# Side-chain swaps in a minibinder for a MarR family protein

The target is a protein from Roseobacteraceae belonging to the MarR family of transcriptional regulators.

Target sequence: MSSKLPVSAREFFNDDNANVGFNRLWFNMMRAHRHFYPVITKALKAHGLNDPIWYEILLQIHRGGPDGKLMGEIETELFLPQYALSRHVSRLEKAGFLRREFIADGRRKQVLFLTNKGVDLHGAVWQTYHDAMQDMLADRVSSDEAYEAALTLIKLLPGGEFIGHKQD

Starting binder, 74 residues: VNLEPFRAFLDQLARALAEGVKTESYPEVDRRGDELVEEFFRRHPELANPRLQQAAKLFIDVTVGPVALMEFFR

A model of the two together, with the target as the first chain:
């Protein structure tokens, strides 16, 4: 029995037109998202987090420290439009995970803070999330493949074109 | 415009942030990263445009965020 050497992705797909590679990236990224998102959602729901993006929003507020976090900063950092973020923030507030203050400067800026319930979200929630990610990914791809994919995705974000140092 | 100083700066920033998250709180490392970015653009005003400032902010976020999750557990 001969061992099979890894083939390049180009050899695996054997496309006549290299531009098909962009189609393969896009549609499979969407398939992966639709497949995994419900798994993560189900895993986090036991902790009162009804959408995985809630955990990311709460983490961004935590990153602001004692001064809290501006809504506009979270929009930028998570790539969420204002209307979607506002809806999630309202639901998180109703669920008791955050509170907000309005800056009285006529612009109606909102600063978000964790409540005690939000602060009390701790290692158990991350452990659940981490275990689910490991279960989905670690036996399917190598860590090298995960790092390469992560860099590829980062390059697609605004400003990401400066990450990675090769030029031809 | 010569981007070599900016690219070199990103490498230095990545190392400083990665070491910082091992010994400091997450908000302190974020604040330190912001200070380093501000200092870089003060020294290189010819590079201080919105696109490069956005790139530096993204770089802090993608460098610190995943490691900060590990710190949050500890």
């Amino acid at each position: 029995m001969s061992s099979k050497l890894p083939v390049s992705a180009r050899e695996f797909f054997n496309d006549d037109n290299a531009n098909v590679g962009f189609n393969r990236l896009w549609f499979n990224m969407m398939r992966a998202h639709r497949h995994f998102y419900p798994v993560i959602t189900k895993a986090l729901k036991a902790h009162g987090l009804n959408d995985p993006i809630w955990y990311e929003i709460l983490l961004q507020i935590h990153r602001g420290g004692p001064d809290g976090k501006l809504m506009g900063e979270i929009e930028t950092e998570l790539f969420l439009p204002q209307y979607a973020l506002s809806r999630h923030v309202s639901r998180l507030e109703k669920a008791g995970f955050l509170r907000r203050e309005f800056i009285a400067d006529g612009r109606r800026k909102q600063v978000l803070f964790l409540t005690n319930k939000g602060v009390d979200l701790h290692g158990a929630v991350w452990q659940t999330y981490h275990d689910a990610m490991q279960d989905m990914l670690a036996d399917r791809v190598s860590s090298d493949e995960a790092y390469e994919a992560a860099l590829t995705l980062i390059k697609l974000l605004p400003g990401g074109e400066f990450i990675g140092h090769k030029q031809d | 415009v010569n981007l070599e100083p900016f690219r070199a700066f990103l490498d230095q920033l990545a190392r400083a942030l990665a070491e910082g998250v091992k010994t400091e709180s997450y908000p302190e490392v974020d604040r330190r990263g912001d200070e380093l970015v501000e200092e870089f653009f003060r020294r290189h005003p010819e590079l201080a445009n919105p696109r490069l400032q956005q790139a530096a902010k993204l770089f802090i976020d993608v460098t610190v965020g995943p490691v900060a999750l590990m710190e949050f557990f500890r």

The site combines target helices bearing Leu59, Arg63 and Trp126 with a stretch near the target's C terminus, from Ile154 to Ile163. The binder meets it mainly through its third helix.

All structures and binding outcomes here are computed predictions, not measurements. Each trial makes one swap in the baseline, the best design so far.

## Trial 1

Q: Does F73L strengthen the binder's predicted hold on the target?

A: No, predicted binding stays roughly where it was. In the binder's terminal loop, Phe73 lies against target Gly123, Trp126 and Gln127. Leucine keeps only Trp126, suggesting that the ring's wider reach adds little here. The baseline is unchanged.

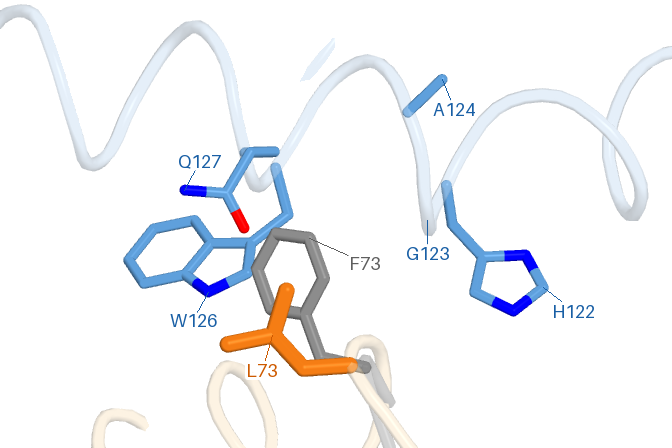
F73L, with the old side chain gray, the new one orange, and target residues including Gly123, Trp126 and Gln127 blue. The close-ups each come from a single predicted structure, whose polar contacts are dashed; the description keeps to bonds found in a majority of the models.

## Trial 2

Q: Does the K57I variant gain or lose predicted affinity against the baseline?

A: It loses predicted affinity. Lys57, in binder helix 3, only grazes target Glu77, and isoleucine only grazes target Thr76. Binder Arg51 also stops packing against target Phe162. Removing a positive charge near a glutamate may contribute to the loss. Lys57 stays.

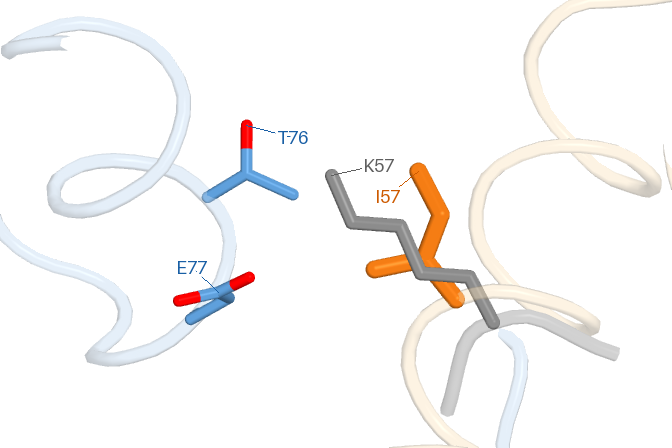
K57I beside target Thr76 and Glu77.

## Trial 3

Q: Would L69M be expected to compromise the binder's hold?

A: No, the hold is predicted to tighten. At this helix 3 position, both leucine and methionine rest against target Leu59 and Trp126. Methionine is unbranched and more flexible, but the unchanged partners leave the gain unexplained. L69M enters the baseline.

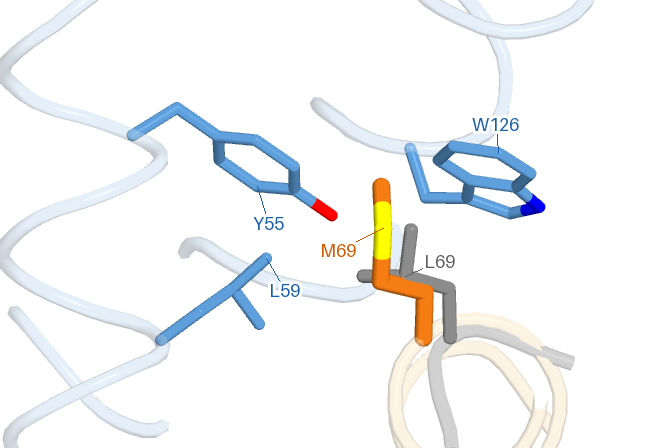
L69M with target Tyr55, Leu59 and Trp126.

## Trial 4

Q: Is the modelled interaction likely to be reinforced by D61T?

A: No, it is predicted to remain much as it is. Asp61 in binder helix 3 forms a salt bridge with target Arg63, whereas threonine hydrogen-bonds to target Glu77. Binder Met70 also gains contact with target Trp126, so the new interactions may offset the lost charge pair. Asp61 stays.

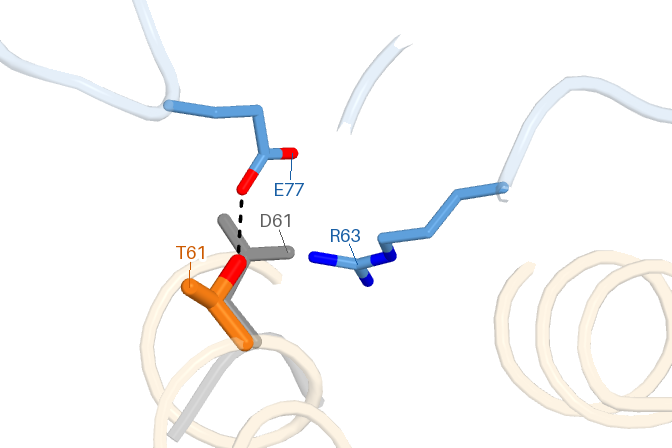
D61T with target Arg63 and Glu77.

## Trial 5

Q: Does Q54Y strengthen predicted binding?

A: No, predicted binding gets much weaker. Gln54 in binder helix 3 sits against target Pro158. Tyrosine keeps that partner and adds target Thr76, while binder Asp61 reaches target Glu77 and binder Met69 reaches target Tyr55 and Tyr129. These additions do not explain the loss, and they show that more contact need not mean a better design. The swap is dropped.

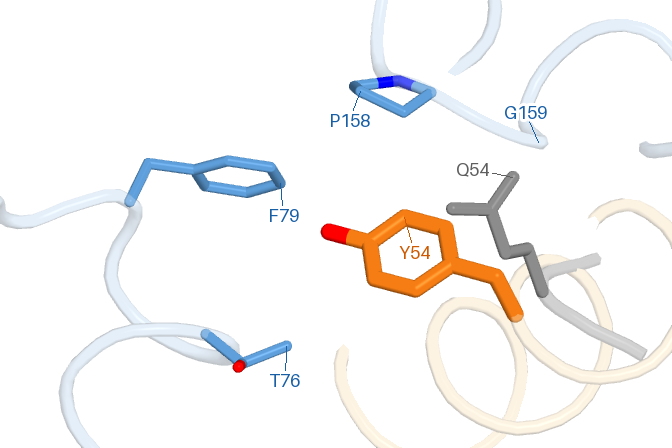
Q54Y with target Thr76, Phe79 and Pro158.

## Trial 6

Q: Compared with the baseline, does G65D raise or lower computed affinity?

A: Neither; computed affinity is about the same. Gly65 in binder helix 3 has no stable target partner. Aspartate hydrogen-bonds to target Gln60 and lies against target Arg63 in a salt bridge, while binder Met70 meets target Trp126. The cost of stripping water from the new charge may cancel these gains. Gly65 stays.

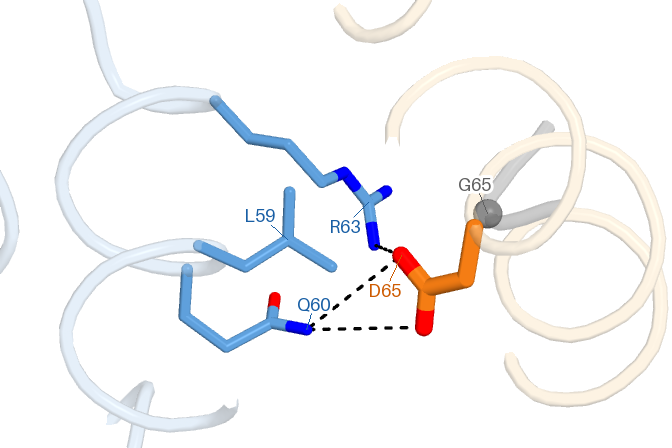
G65D with target Leu59, Gln60 and Arg63.

## Trial 7

Q: Would M69S likely loosen the modelled hold?

A: Unlikely; the modelled hold stays about the same. Unlike binder Met69, serine misses target Leu59, but it still touches Trp126 and hydrogen-bonds to target Tyr55. Binder Leu58 and Met70 pick up target Phe79 and Trp126, respectively. A large hydrophobic side chain therefore seems optional here, although the baseline keeps Met69.

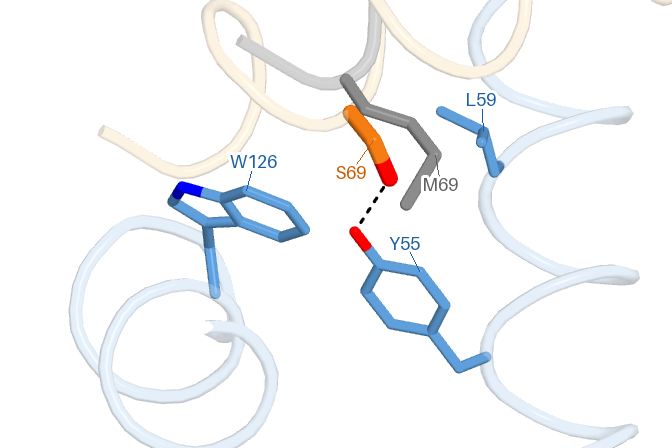
M69S with target Tyr55, Leu59 and Trp126.

## Trial 8

Q: Is L58P expected to reinforce the interaction?

A: No, it is predicted to undermine it severely. Leu58 in binder helix 3 nestles against target Leu157 and Ile163. With proline, the binder cannot be placed reliably, so its new contacts are unknown. Proline lacks the backbone NH that helical hydrogen bonding needs, and may distort the helix as well as remove hydrophobic packing. Leu58 stays.

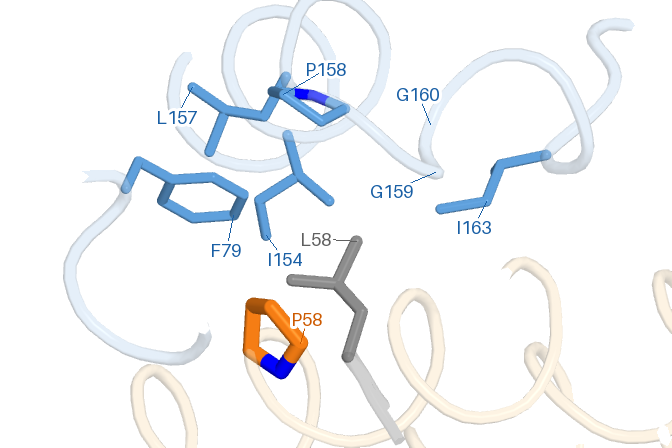
L58P with target residues including Ile154, Leu157 and Ile163.

## Trial 9

Q: Does A55G strengthen the binder's computed grip?

A: No, computed binding hardly moves. Ala55 in binder helix 3 fits against target Gly159 and Phe162, while glycine just brushes target Gly159 and Ile163. Other contacts may compensate: binder Arg7 and Asp61 hydrogen-bond to target His165 and Gln60, respectively, and binder Arg51 packs against target Glu161. Ala55 stays.

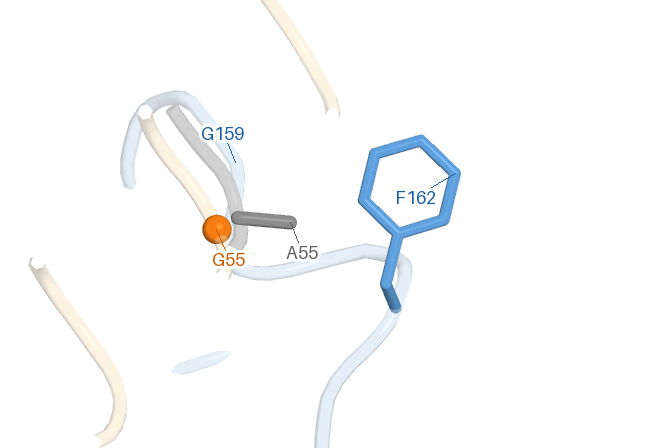
A55G beside target Gly159 and Phe162.

## Trial 10

Q: Does the F72P variant gain or lose predicted affinity?

A: It gains predicted affinity. Phe72 in the binder's terminal loop touches target His62 and His122, whereas proline lies against target Trp126. Binder Met69 and Phe73 give up that tryptophan, and Met69 gains a backbone hydrogen bond to target Tyr55. Binder Val64 now meets target Arg63, and binder Ala68 meets target Leu59. Proline's restricted backbone may set the loop in a shape that seats this end better. F72P joins L69M in the baseline.

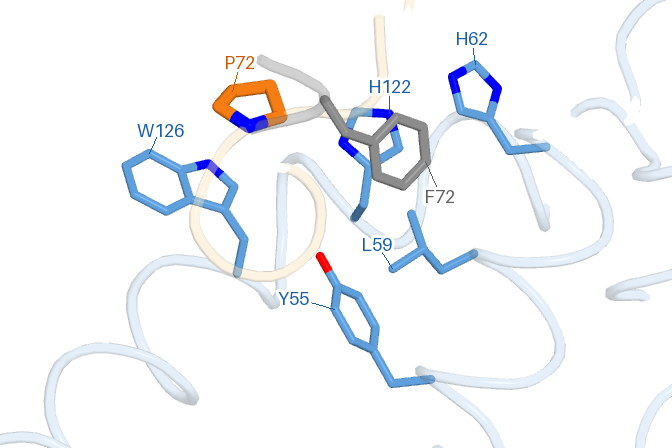
F72P with target residues including His62, His122 and Trp126.

## Trial 11

Q: Would V64D be expected to compromise the hold on the target?

A: Yes, the predicted loss is large. Val64 in binder helix 3 leans on target Arg63, which aspartate scarcely reaches despite its opposite charge. Binder Asp30, Ala68 and Met69 lose packing with target Arg63, Leu59 and Tyr129, respectively, although binder Met69 and Met70 gain target Trp126. This spot appears to suit nonpolar packing against the arginine. Val64 stays.

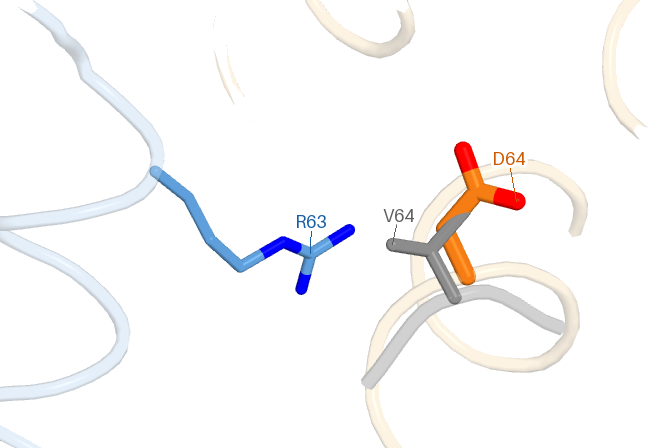
V64D beside target Arg63.

## Trial 12

Q: Is the predicted interaction likely to be reinforced by A55H?

A: No, it is predicted to weaken. Histidine keeps binder Ala55's contacts with target Gly159 and Phe162, adds target Pro158, and hydrogen-bonds to the Gly159 backbone. Fitting a ring so close to the target's main chain may cost more than that bond returns. The swap is dropped.

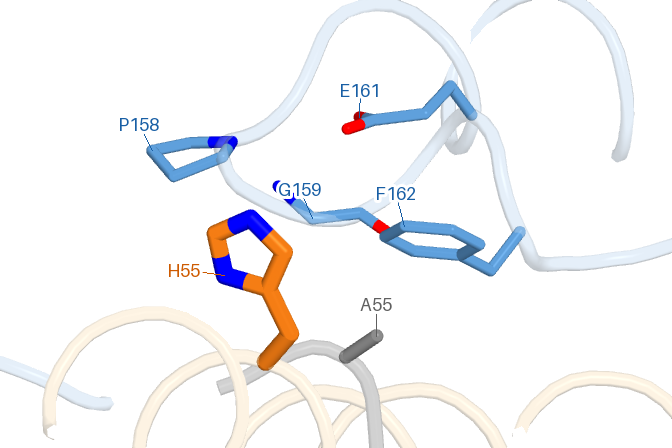
A55H with target Pro158, Gly159 and Phe162.

## Trial 13

Q: Does A55E strengthen modelled binding?

A: No, modelled binding gets far weaker. Glutamate retains binder Ala55's contact with target Gly159, loses target Phe162, and brings its negative charge close to target Glu161. Repulsion probably compounds the extra bulk. The baseline is unchanged.

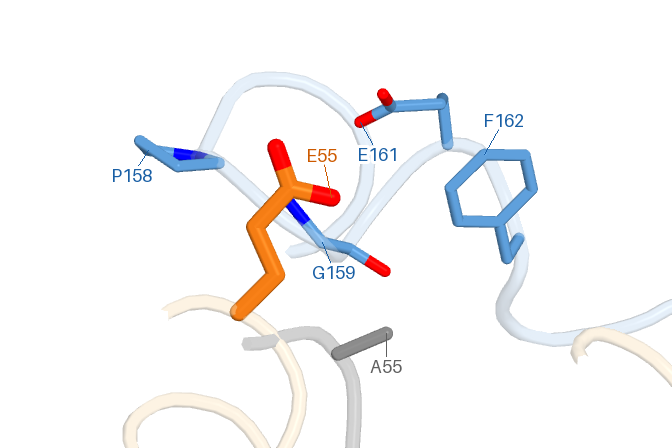
A55E with target Gly159, Glu161 and Phe162.

## Trial 14

Q: Does A55L raise or lower expected affinity relative to the baseline?

A: Expected affinity falls sharply. Like alanine, leucine touches target Gly159 and Phe162, but binder Gln54 loses target Pro158 and binder Leu58 loses target Ile163. Even an uncharged larger side chain seems to push its neighbours off the target. Ala55 stays.

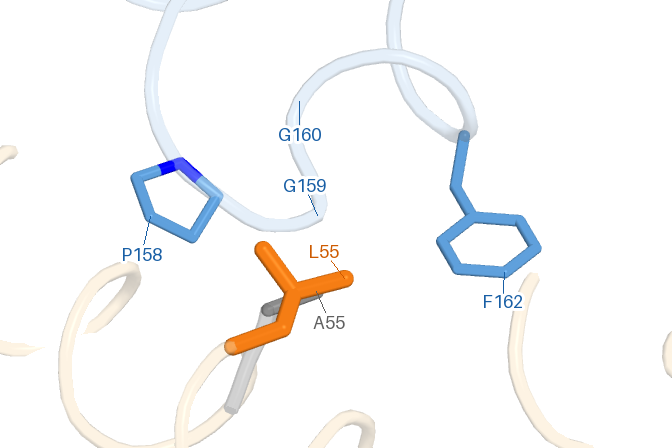
A55L with target Pro158, Gly159 and Phe162.

## Trial 15

Q: Would D30N likely compromise the predicted hold?

A: Yes, the predicted hold weakens. Asp30 in binder helix 2 lies against target Arg63 and forms a salt bridge with it. Asparagine keeps the packing but offers a neutral hydrogen bond, while binder Arg7 gains contact with target His165. Since the two side chains are similar in size, the charge is probably what matters. Asp30 stays.

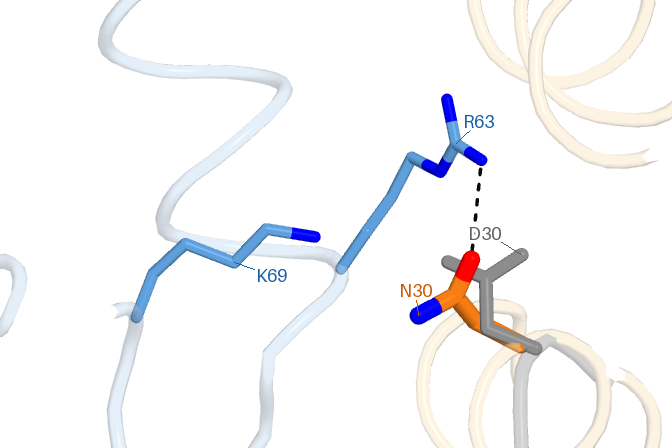
D30N with target Arg63 and Lys69.

## Trial 16

Q: Is R74F expected to reinforce the interaction?

A: No, it is expected to undermine it. Arg74, the binder's last residue, makes a backbone hydrogen bond to target His62. Phenylalanine rests on target Val119 instead, and binder Met69 loses target Tyr129. The ring may draw the tail out of a more useful position. Arg74 stays.

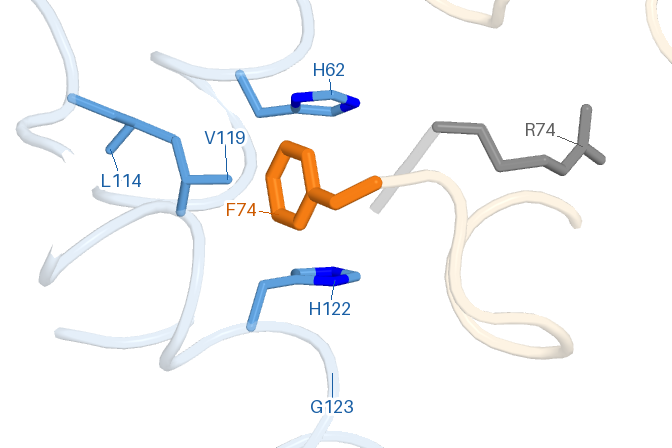
R74F with target residues including His62, Val119 and His122.

## Trial 17

Q: Does L3Y strengthen the binder's modelled hold?

A: No, modelled binding stays roughly level. Leucine and tyrosine at this helix 1 position both touch target Phe162, and binder Met70 gains contact with target Tyr129. Either side chain seems to offer the target's phenyl ring enough nonpolar surface. Leu3 stays.

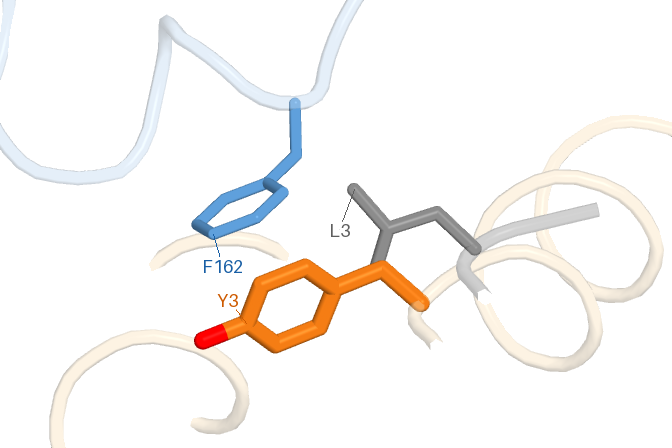
L3Y beside target Phe162.

## Trial 18

Q: Does the D34K variant gain or lose computed affinity?

A: It gains computed affinity. Asp34 in binder helix 2 has no lasting target contact. Lysine sits near the similarly charged target Lys69, and binder Ala68 loses target Leu59, so the contacts do not explain the improvement. D34K enters the baseline.

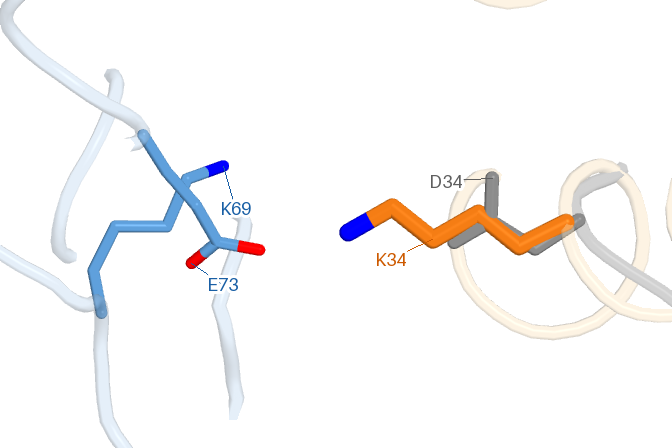
D34K with target Lys69 and Glu73.

## The best design

The best design carries D34K, L69M and F72P. It is predicted to bind far better than the start, and its interface is modelled with confidence.

Final sequence: VNLEPFRAFLDQLARALAEGVKTESYPEVDRRGKELVEEFFRRHPELANPRLQQAAKLFIDVTVGPVAMMEPFR

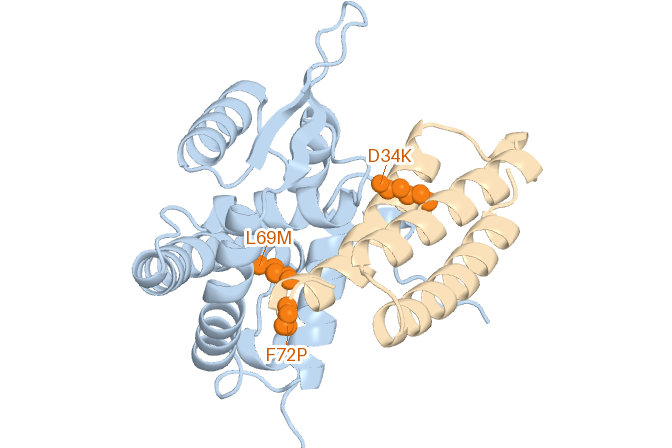
The whole final complex, with the target pale blue, the binder pale orange, and the side chains changed by D34K, L69M and F72P as orange spheres.

## What this target wants from a binder

Along the target's C-terminal stretch, the predictions favor close hydrophobic packing. Binder Leu58, Phe59 and Val62 together cover target Ile154, Leu157 and Ile163. Binder Leu3 and Leu52 meet target Phe162, and binder Arg51 pairs with target Glu161. Binder position 55 does best small, as alanine or glycine, with glutamine at 54 and lysine at 57.

Around target Arg63, they favor a negative charge at binder position 30 and nonpolar valine at 64, while the salt bridge from binder position 61 is replaceable. Lysine is preferred to aspartate at binder position 34, for unclear reasons.

At the binder's C-terminal end, they favor Pro72 against target Trp126, with Arg74 retained. Methionine outperforms leucine at binder position 69, though serine does about as well as methionine. In the final model, binder Met70 and Phe73 add packing around target Tyr129 and His62, respectively.

In the binder, the predictions argue against proline at helical position 58, larger side chains at 55, tyrosine at 54, isoleucine at 57, aspartate at 64, phenylalanine at 74 and loss of the charge at 30.